# Mutating a minibinder against an Lrp/AsnC family regulator

A proline lies midway along a loop of our target, a bacterial Lrp/AsnC family transcriptional regulator, with two arginines just before it. This loop and a second stretch near the N-terminus form the site for a 75-residue helical minibinder. None of the binders here has been made or assayed, so structures and outcomes alike are computed.

Target sequence: MKQSRTDDIIEARMRPGAITRDGLLGADRRKLRDILDADDAAVRRLGLSHAAIAARMRDLRDAGARGLGEPIRVDDTYEIRVDAVRGRLPCPFGHPGLFDKEFTDVLHVRSGERITFSRLNIHLVEAHGFYEGLGAPFRQDPERLARVLGLI

Starting binder: SRIRRRALELFRKILERLEEQGDEDAERFREAYEAAGGDLNEAQYVYAAIRQNADDLSEEIADDLDELEDLLERQ

Modelled complex:
């Protein structure tokens, strides 16, 4: 689909300093619409939905939150730490609502793979099919994310 | 509404403090605030810009930002 004026406005909010210090697009030179379309296709090719991925992210975050800032073991599969900092963030897509600045570090114990995602990340995946731009601090590659989460 | 009025009051207070301190982005924050025209949905991005870019967030400014974010959540 073609980039709209609305997509341009949303994309501007993703630049460094607008919502987050480093921005949500990293070094990705694609237009926002192209990023969204590519990752949507990748998720569909895996036989998954954005909602299923977000639900799993939320499940692991909820499990790790019981550690109250300390790493804990979950299902003998993961070591998870959930940590929060001061402040909340708006969604770049323009609707009201703020999201805690909370980060979830997940180590897959057997493989040694590690992912870090934020509370805003979960929302962006679920509501907007957005996994951030290539090189962004919280960019999640859909296939790698799904593998670490145990969905594939 | 009471929430909107208090939020705008906090924005103005925070902006005045940043301007008094000589924050290098204060003019940009003020311009964005004026552009939002009292619309809290647009002003949430001014809040974010301040939180992320202001050079020195004294405890007083940080506390006011915390109250402001609670109001923005309740809108």
């Amino acid at each position: 689909m073609k980039q709209s004026r609305t997509d341009d406005i949303i994309e501007a909010r993703m630049r460094p300093g607008a919502i987050t210090r480093d921005g949500l697009l990293g070094a990705d030179r694609r237009k926002l619409r192209d990023i969204l379309d590519a990752d949507d296709a990748a998720v569909r090719r895996l036989g998954l939905s954005h909602a299923a991925i977000a639900a799993r992210m939320r499940d692991l975050r909820d499990a790790g939150a019981r550690g109250l800032g300390e790493p804990i073991r979950v299902d003998d599969t993961y070591e998870i730490r959930v940590d929060a900092v001061r402040g909340r963030l708006p969604c770049p897509f323009g609707h009201p609502g703020l999201f805690d600045k909370e980060f979830t570090d997940v180590l897959h114990v057997r493989s040694g793979e590690r992912i870090t995602f934020s509370r805003l990340n979960i929302h962006l995946v679920e509501a907007h099919g957005f996994y951030e731009g290539l090189g962004a601090p919280f960019r999640q590659d859909p296939e790698r994310l799904a593998r670490v989460l145990g969905l594939i | 509404s009471r929430i909107r009025r208090r939020a705008l009051e906090l924005f103005r207070k925070i902006l005045e403090r940043l301007e008094e301190q000589g924050d290098e982005d204060a003019e940009r924050f003020r311009e964005a605030y004026e552009a939002a025209g009292g619309d809290l949905n647009e002003a949430q991005y001014v809040y974010a810009a301040i939180r992320q870019n202001a050079d020195d967030l004294s405890e007083e400014i940080a506390d006011d930002l915390d109250e402001l974010e609670d109001l923005l959540e309740r809108q």

The proline is target P90, and the arginines are target R86 and R88. Binder helix 3 runs across P90 toward target G17 and I19, while binder helix 4 faces the arginines and target L98. Every mutation is in the binder, and each candidate is built on and compared with the current lead, initially the starting design.

## E42Q and E73L

Binder E42 forms a salt bridge with target R13, and binder E73 hydrogen-bonds to the backbone of target L98. My guess from the prediction is that E42Q with E73L leaves binding about unchanged. Q42 hydrogen-bonds to R13, while L73 rests against target R88 and L98. The new contacts may roughly replace the old. The lead stays.

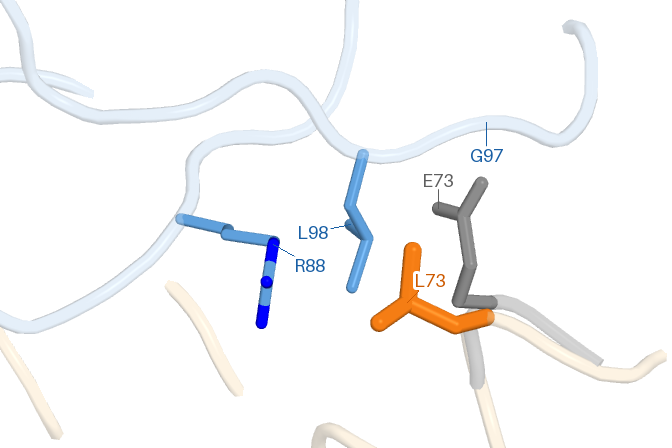
E73L beside target R88, G97 and L98, with the old side chain gray, the new one orange and target residues blue. In every panel, a dashed line is a polar contact in that particular model; the discussion ignores those that don't recur across predictions.

## Y45H and E73D

Binder Y45 nestles among target R13, I19, P90 and C91 and hydrogen-bonds to the C91 and G94 backbone; binder E73 bonds to the target L98 backbone. Per the model, binding after Y45H and E73D moves sharply downward. No reliable complex emerges. Histidine probably cannot span the tyrosine's contacts, but the shorter aspartate may share the blame. Both are dropped.

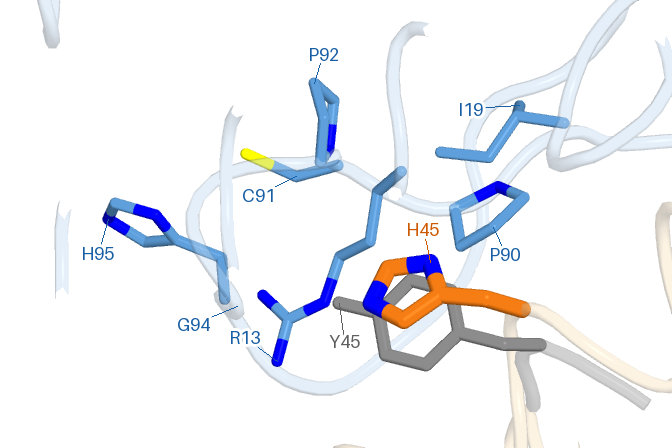
Y45H with target R13, I19, P90, C91 and G94.

## N41H

Binder N41 hydrogen-bonds to the backbone of target G94. With N41H, the binder ends up with about the same predicted binding. The histidine leans against G94 instead, which suggests that this hydrogen bond is replaceable. The lead is unchanged.

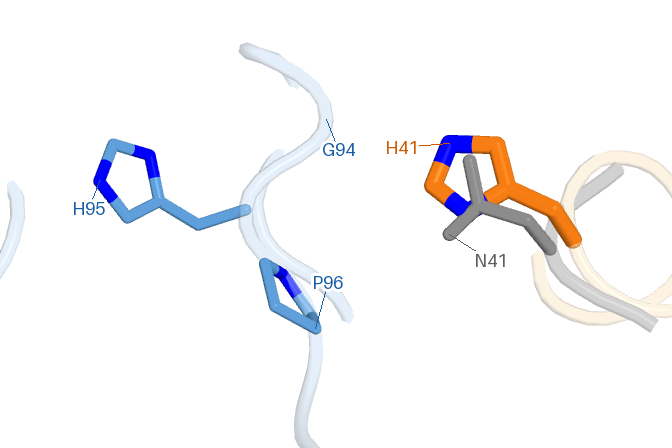
N41H near target G94, H95 and P96.

## A48G

Binder A48 sits against target P90. What A48G does to predicted binding is weaken it. Glycine only grazes target A18, I19 and P90. Losing the methyl group likely loosens the fit against the proline ring, and glycine also tends to destabilize helices. We keep alanine.

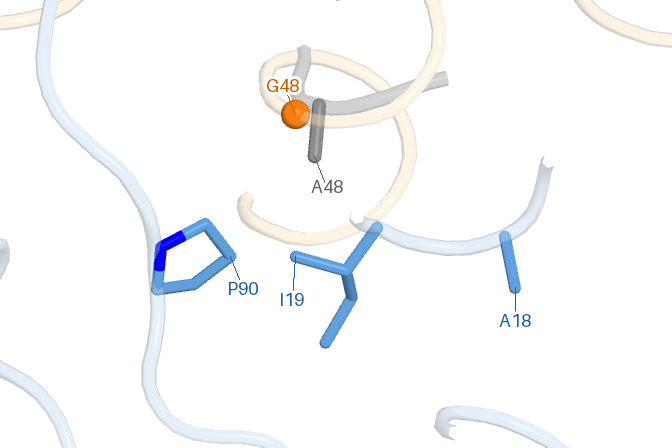
A48G facing target A18, I19 and P90.

## D66Q and E73Y

Binder D66 pairs with target R86, and binder E73 bonds to the target L98 backbone. Swapping in D66Q and E73Y is expected to leave a far weaker binder. The model cannot place it with confidence. Removing two acids near the target's arginines could be responsible, as could the bulk of tyrosine. Neither is retained.

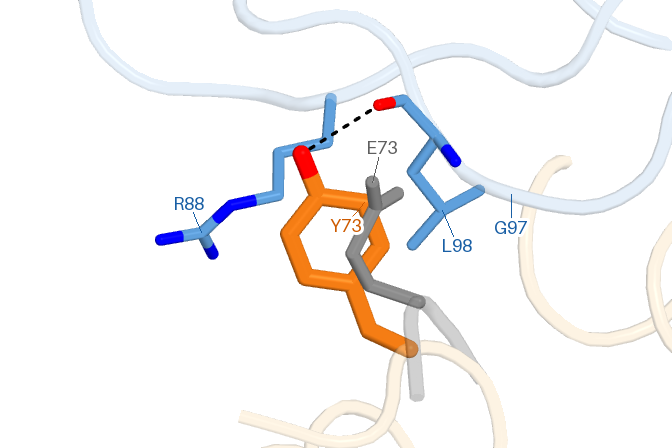
E73Y beside target R88, G97 and L98.

## Y47S and A49N

Binder Y47 hydrogen-bonds to the backbone of target R88, while binder A49 skims target G17 and A18. Carrying Y47S and A49N, the binder is predicted to bind much less readily. S47 makes no lasting target contact, and N49 remains marginal. Serine is presumably too short to replace tyrosine, though asparagine may also disturb the helix. The pair is discarded.

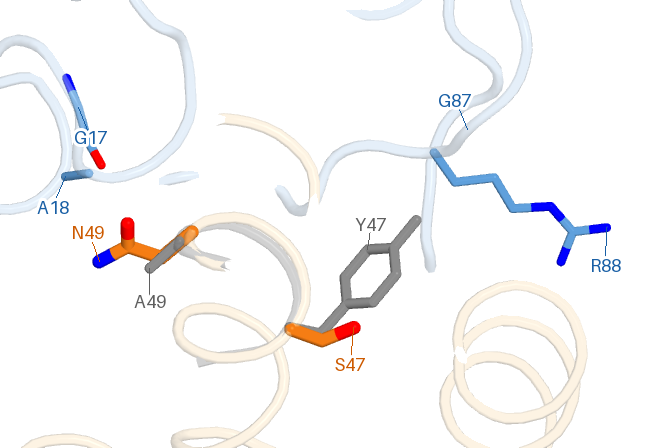
Y47S and A49N with target G17, A18, G87 and R88.

## N41S and D66Q

Binder N41 bonds to the target G94 backbone, and binder D66 pairs with target R86. My reading of the prediction is that N41S with D66Q greatly weakens binding. The docking becomes uncertain. D66Q has now appeared in two such candidates, which makes it a suspect, but its partners cloud the case. The lead stands.

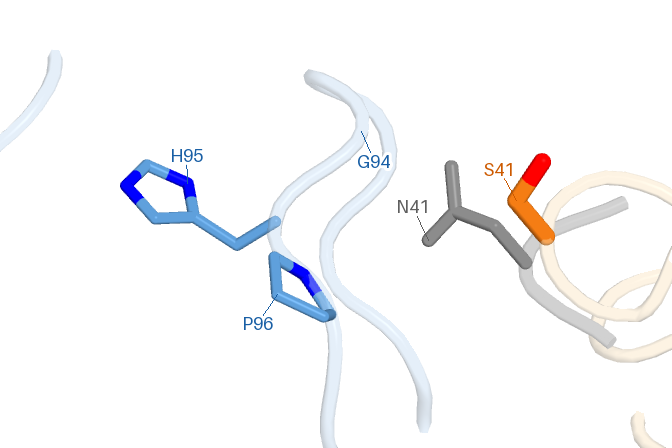
N41S near target G94, H95 and P96.

## N53K

Binder N53 lies against target G17 and hydrogen-bonds to its backbone. Per the model, binding after N53K falls steeply. Lysine finds no stable partner, and the salt bridges from binder D63 and D66 to target R86 also vanish. A compact amide probably suits this exposed backbone better than a long, positive side chain. N53 stays.

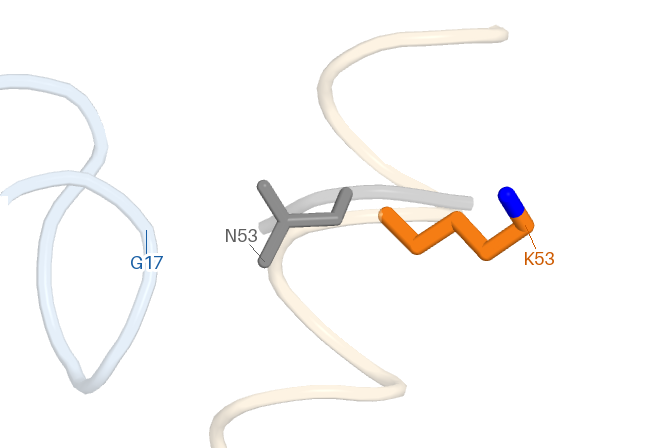
N53K beside target G17.

## E69M

Binder E69 lies along target G87 and R88, engaging R88 through both a backbone hydrogen bond and a salt bridge. As for E69M, the binder ends up binding worse in the model. Methionine still touches both residues and reaches target L98, but loses the polar bonds. Nonpolar contact apparently cannot replace them, so glutamate remains.

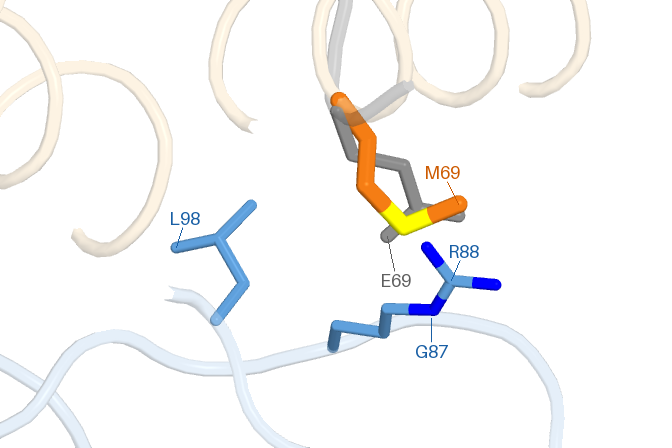
E69M with target G87, R88 and L98.

## E69Y

The same binder glutamate, bonded to target R88, now becomes tyrosine. The predicted effect of E69Y is to weaken binding greatly. No dependable binding arrangement is found. Like methionine, tyrosine lacks the negative charge, and its rigid ring may also be harder to accommodate. It is set aside.

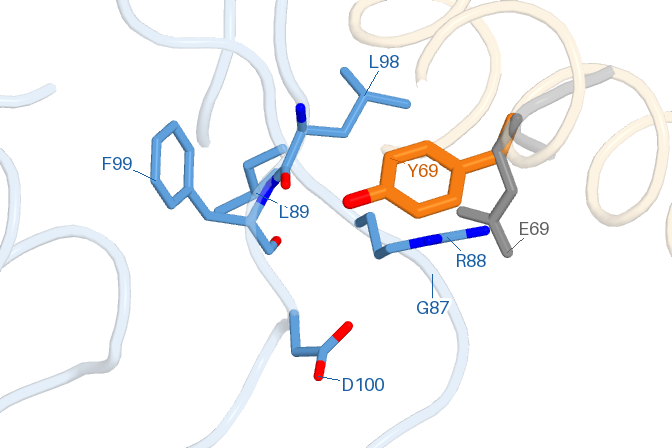
E69Y laid onto the lead's pose, near target G87, R88, L89 and L98.

## E73R

Binder E73 hydrogen-bonds to the backbone of target L98. Swapping in E73R should, by the model, leave a weaker binder. The arginine contacts target R88 and L98, bringing its positive charge close to that of R88. Since leucine was tolerated here alongside E42Q, repulsion is a likelier cause than the lost bond. The lead holds.

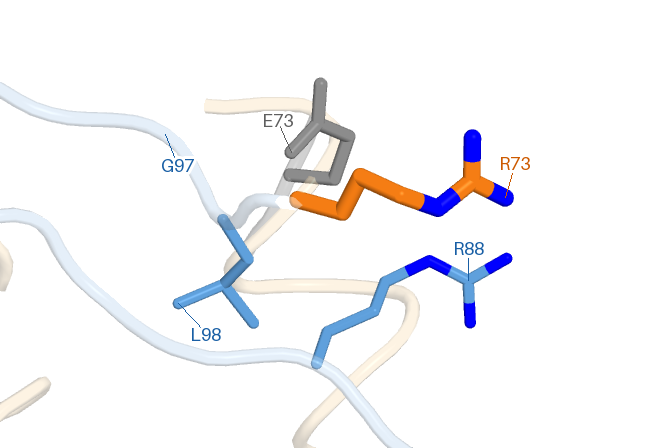
E73R beside target R88, G97 and L98.

## Q44N and E69R

Binder Q44 touches target P90 and bonds to the target H95 backbone, while binder E69 pairs with target R88. With Q44N and E69R, the binder is expected to bind far less readily. Its placement is unresolved. Reversing the charge beside R88 is a plausible cause, consistent with the other mutations of E69, although shortening Q44 may contribute. Both are rejected.

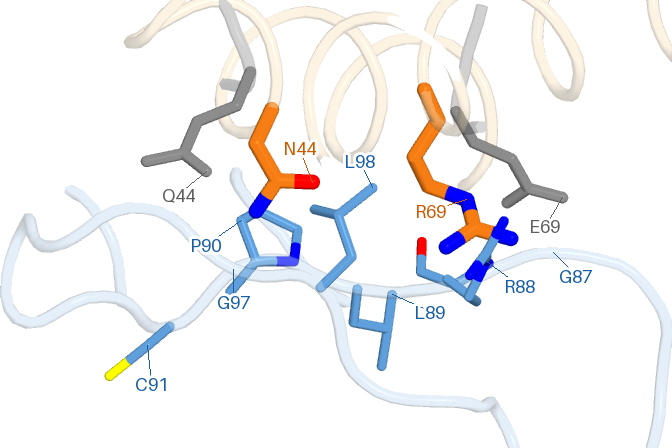
Q44N and E69R laid onto the lead's pose, near target G87, R88, P90 and L98.

## Q44E and L72A

Binder Q44 contacts target P90 and the H95 backbone; binder L72 only brushes target L98. My guess from the model is that Q44E with L72A weakens binding severely. No trustworthy complex results. Glutamate loses the amide's ability to donate a hydrogen bond, and alanine may undermine the binder's own packing, but we cannot separate these effects. Neither goes forward.

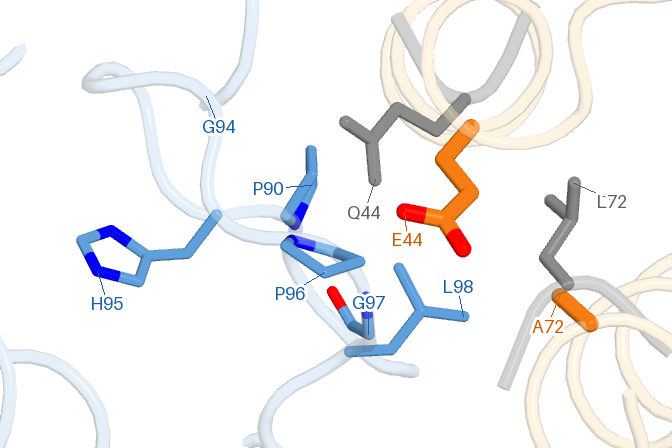
Q44E and L72A with target P90, H95, P96 and L98.

## D66Q

Binder D66, the partner of target R86, now changes alone. Per the model, binding after D66Q moves downward. Glutamine has no persistent target contact, and binder D63 loses its bridge to R86 too, so the charge seems to matter. The earlier pairs containing D66Q fared worse still, suggesting that E73Y and N41S added to the cost. We keep aspartate.

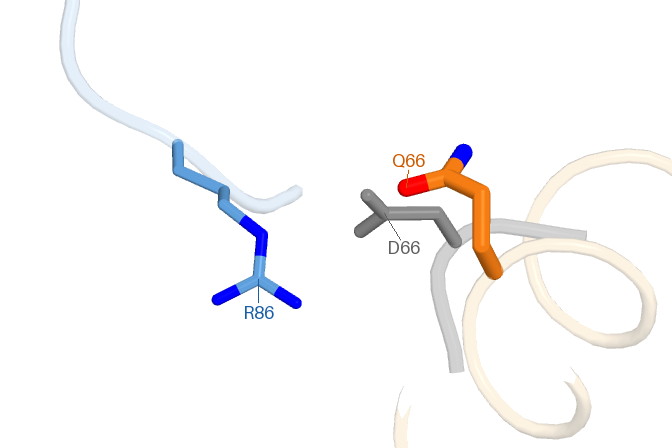
D66Q opposite target R86.

## A49G and R51Y

Binder A49 grazes target G17 and A18, and binder R51 sits near the like charge of target R86. With A49G and R51Y, computed binding ends up far worse. Yet Y51 lies against target R86 and G87 and hydrogen-bonds to their backbone, while G49 just brushes A18. Glycine may unsettle helix 3, where binder Y47, Q52 and N53 each lose a contact, but neither mutation is isolated. Both are dropped.

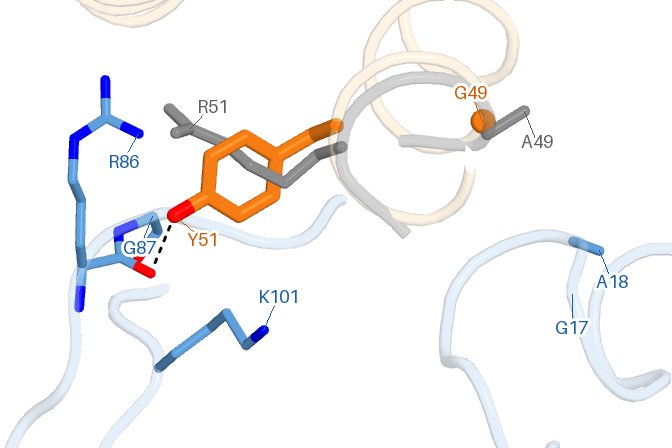
R51Y and A49G with target G17, A18, R86 and G87.

## E42Q and E73V

Binder E42 pairs with target R13, and binder E73 bonds to the target L98 backbone. What E42Q with E73V does to predicted binding is leave it roughly as is. Q42 hardly reaches R13, and V73 rests against target R88 and L98. As with leucine, a nonpolar side chain seems acceptable at 73. The lead does not change.

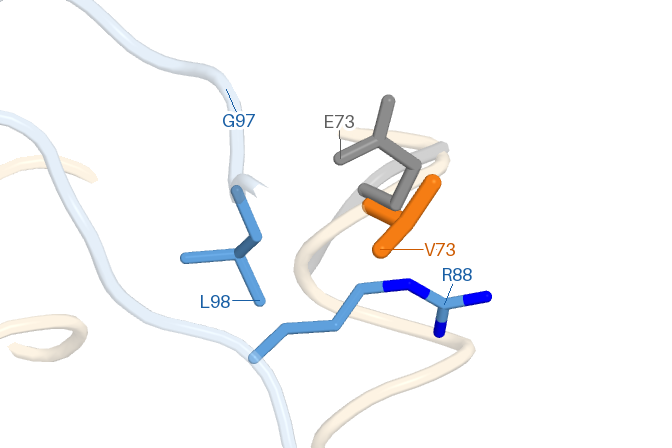
E73V beside target R88, G97 and L98.

## A62G and L72A

Binder A62 and L72 make only glancing contact with target R86 and L98, respectively. Swapping in A62G and L72A leaves a much weaker binder in the prediction. The G62 backbone hydrogen-bonds to R86, and A72 loses touch with the target. These small changes explain little; both mutations may instead destabilize helix 4. Neither is kept.

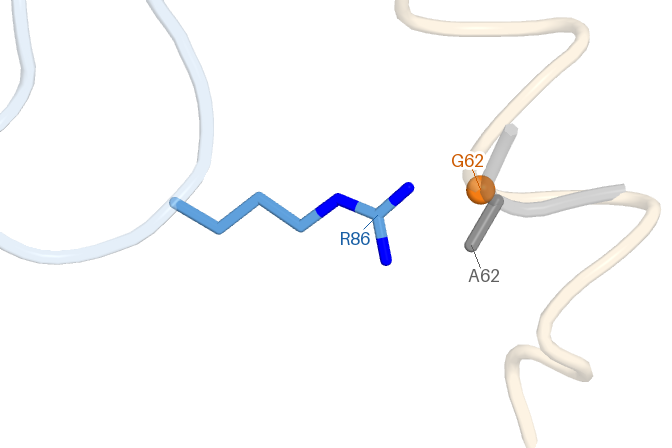
A62G opposite target R86.

## Q52D and E73M

Binder Q52 touches target I19 and T20 and bonds to the I19 backbone; binder E73 bonds to the target L98 backbone. Carrying Q52D and E73M, the binder is predicted to bind more readily. D52 keeps the T20 contact, hydrogen-bonds to the target R21 backbone and forms a salt bridge with target K101, while M73 settles against L98. Binder R28 also gains a bond to the target G17 backbone. The new charge pair and the nonpolar contact could each help, and neither is tested alone. This candidate becomes the current lead.

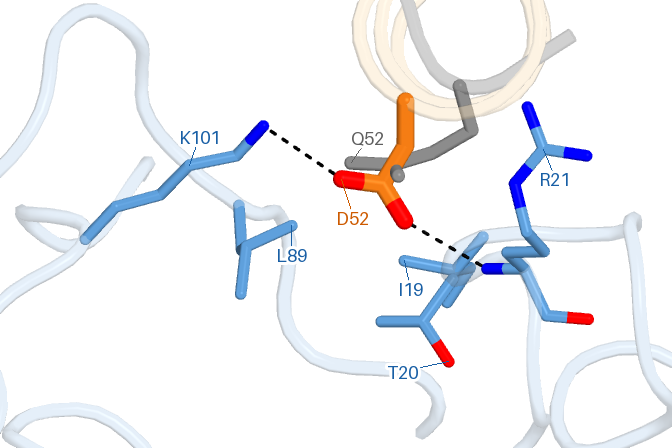
Q52D among target I19, T20, R21 and K101.

## A43L

Binder A43, in helix 3, has no sustained contact with the target. My reading of the model is that A43L strengthens binding relative to the current lead. Leucine does not engage the target either, so the contacts do not explain the gain; it may improve packing within the binder. The mutation is carried forward.

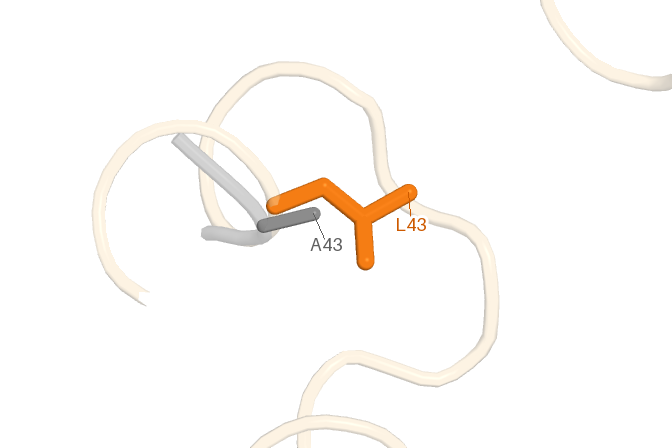
A43L, with no target residue close enough to be drawn.

## What this target wants from a binder

The best design combines A43L, Q52D and E73M. Its interface is modelled with confidence, and its predicted binding is far better than that of the start.

Final binder: SRIRRRALELFRKILERLEEQGDEDAERFREAYEAAGGDLNELQYVYAAIRDNADDLSEEIADDLDELEDLLMRQ

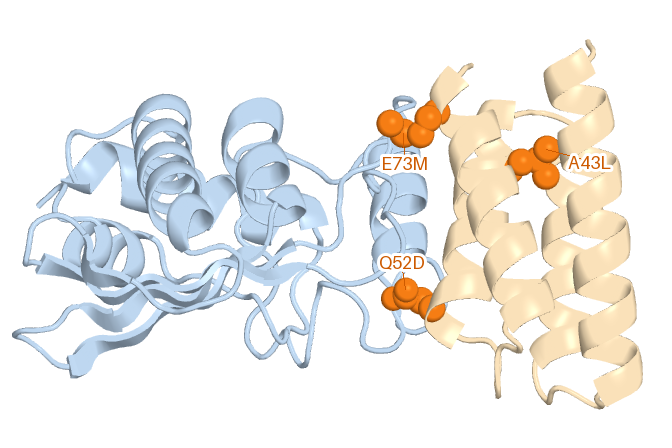
The final complex, with the target pale blue, the binder pale orange and the side chains that differ from the start as orange spheres.

On binder helix 3, the predictions favor alanine at 48 against target P90 and asparagine at 53 against target G17. They also support keeping Y45 and Q44 around the proline and Y47 at the target R88 backbone, though these were mutated only in pairs. Binder positions 41 and 42 appear more forgiving, accepting histidine and glutamine, respectively.

Facing the target's positive charges, the predictions favor acids: binder D66 for target R86, binder E69 for target R88, and binder D52 for target K101, the last introduced together with methionine at 73 against target L98. Away from the interface, they prefer leucine at binder position 43.

They disfavor neutralizing binder D66 or E69 and placing a positive side chain at 53 or 73. Every candidate that put glycine in a helix or trimmed binder L72 also lost predicted binding, so residues with little target contact deserve care too.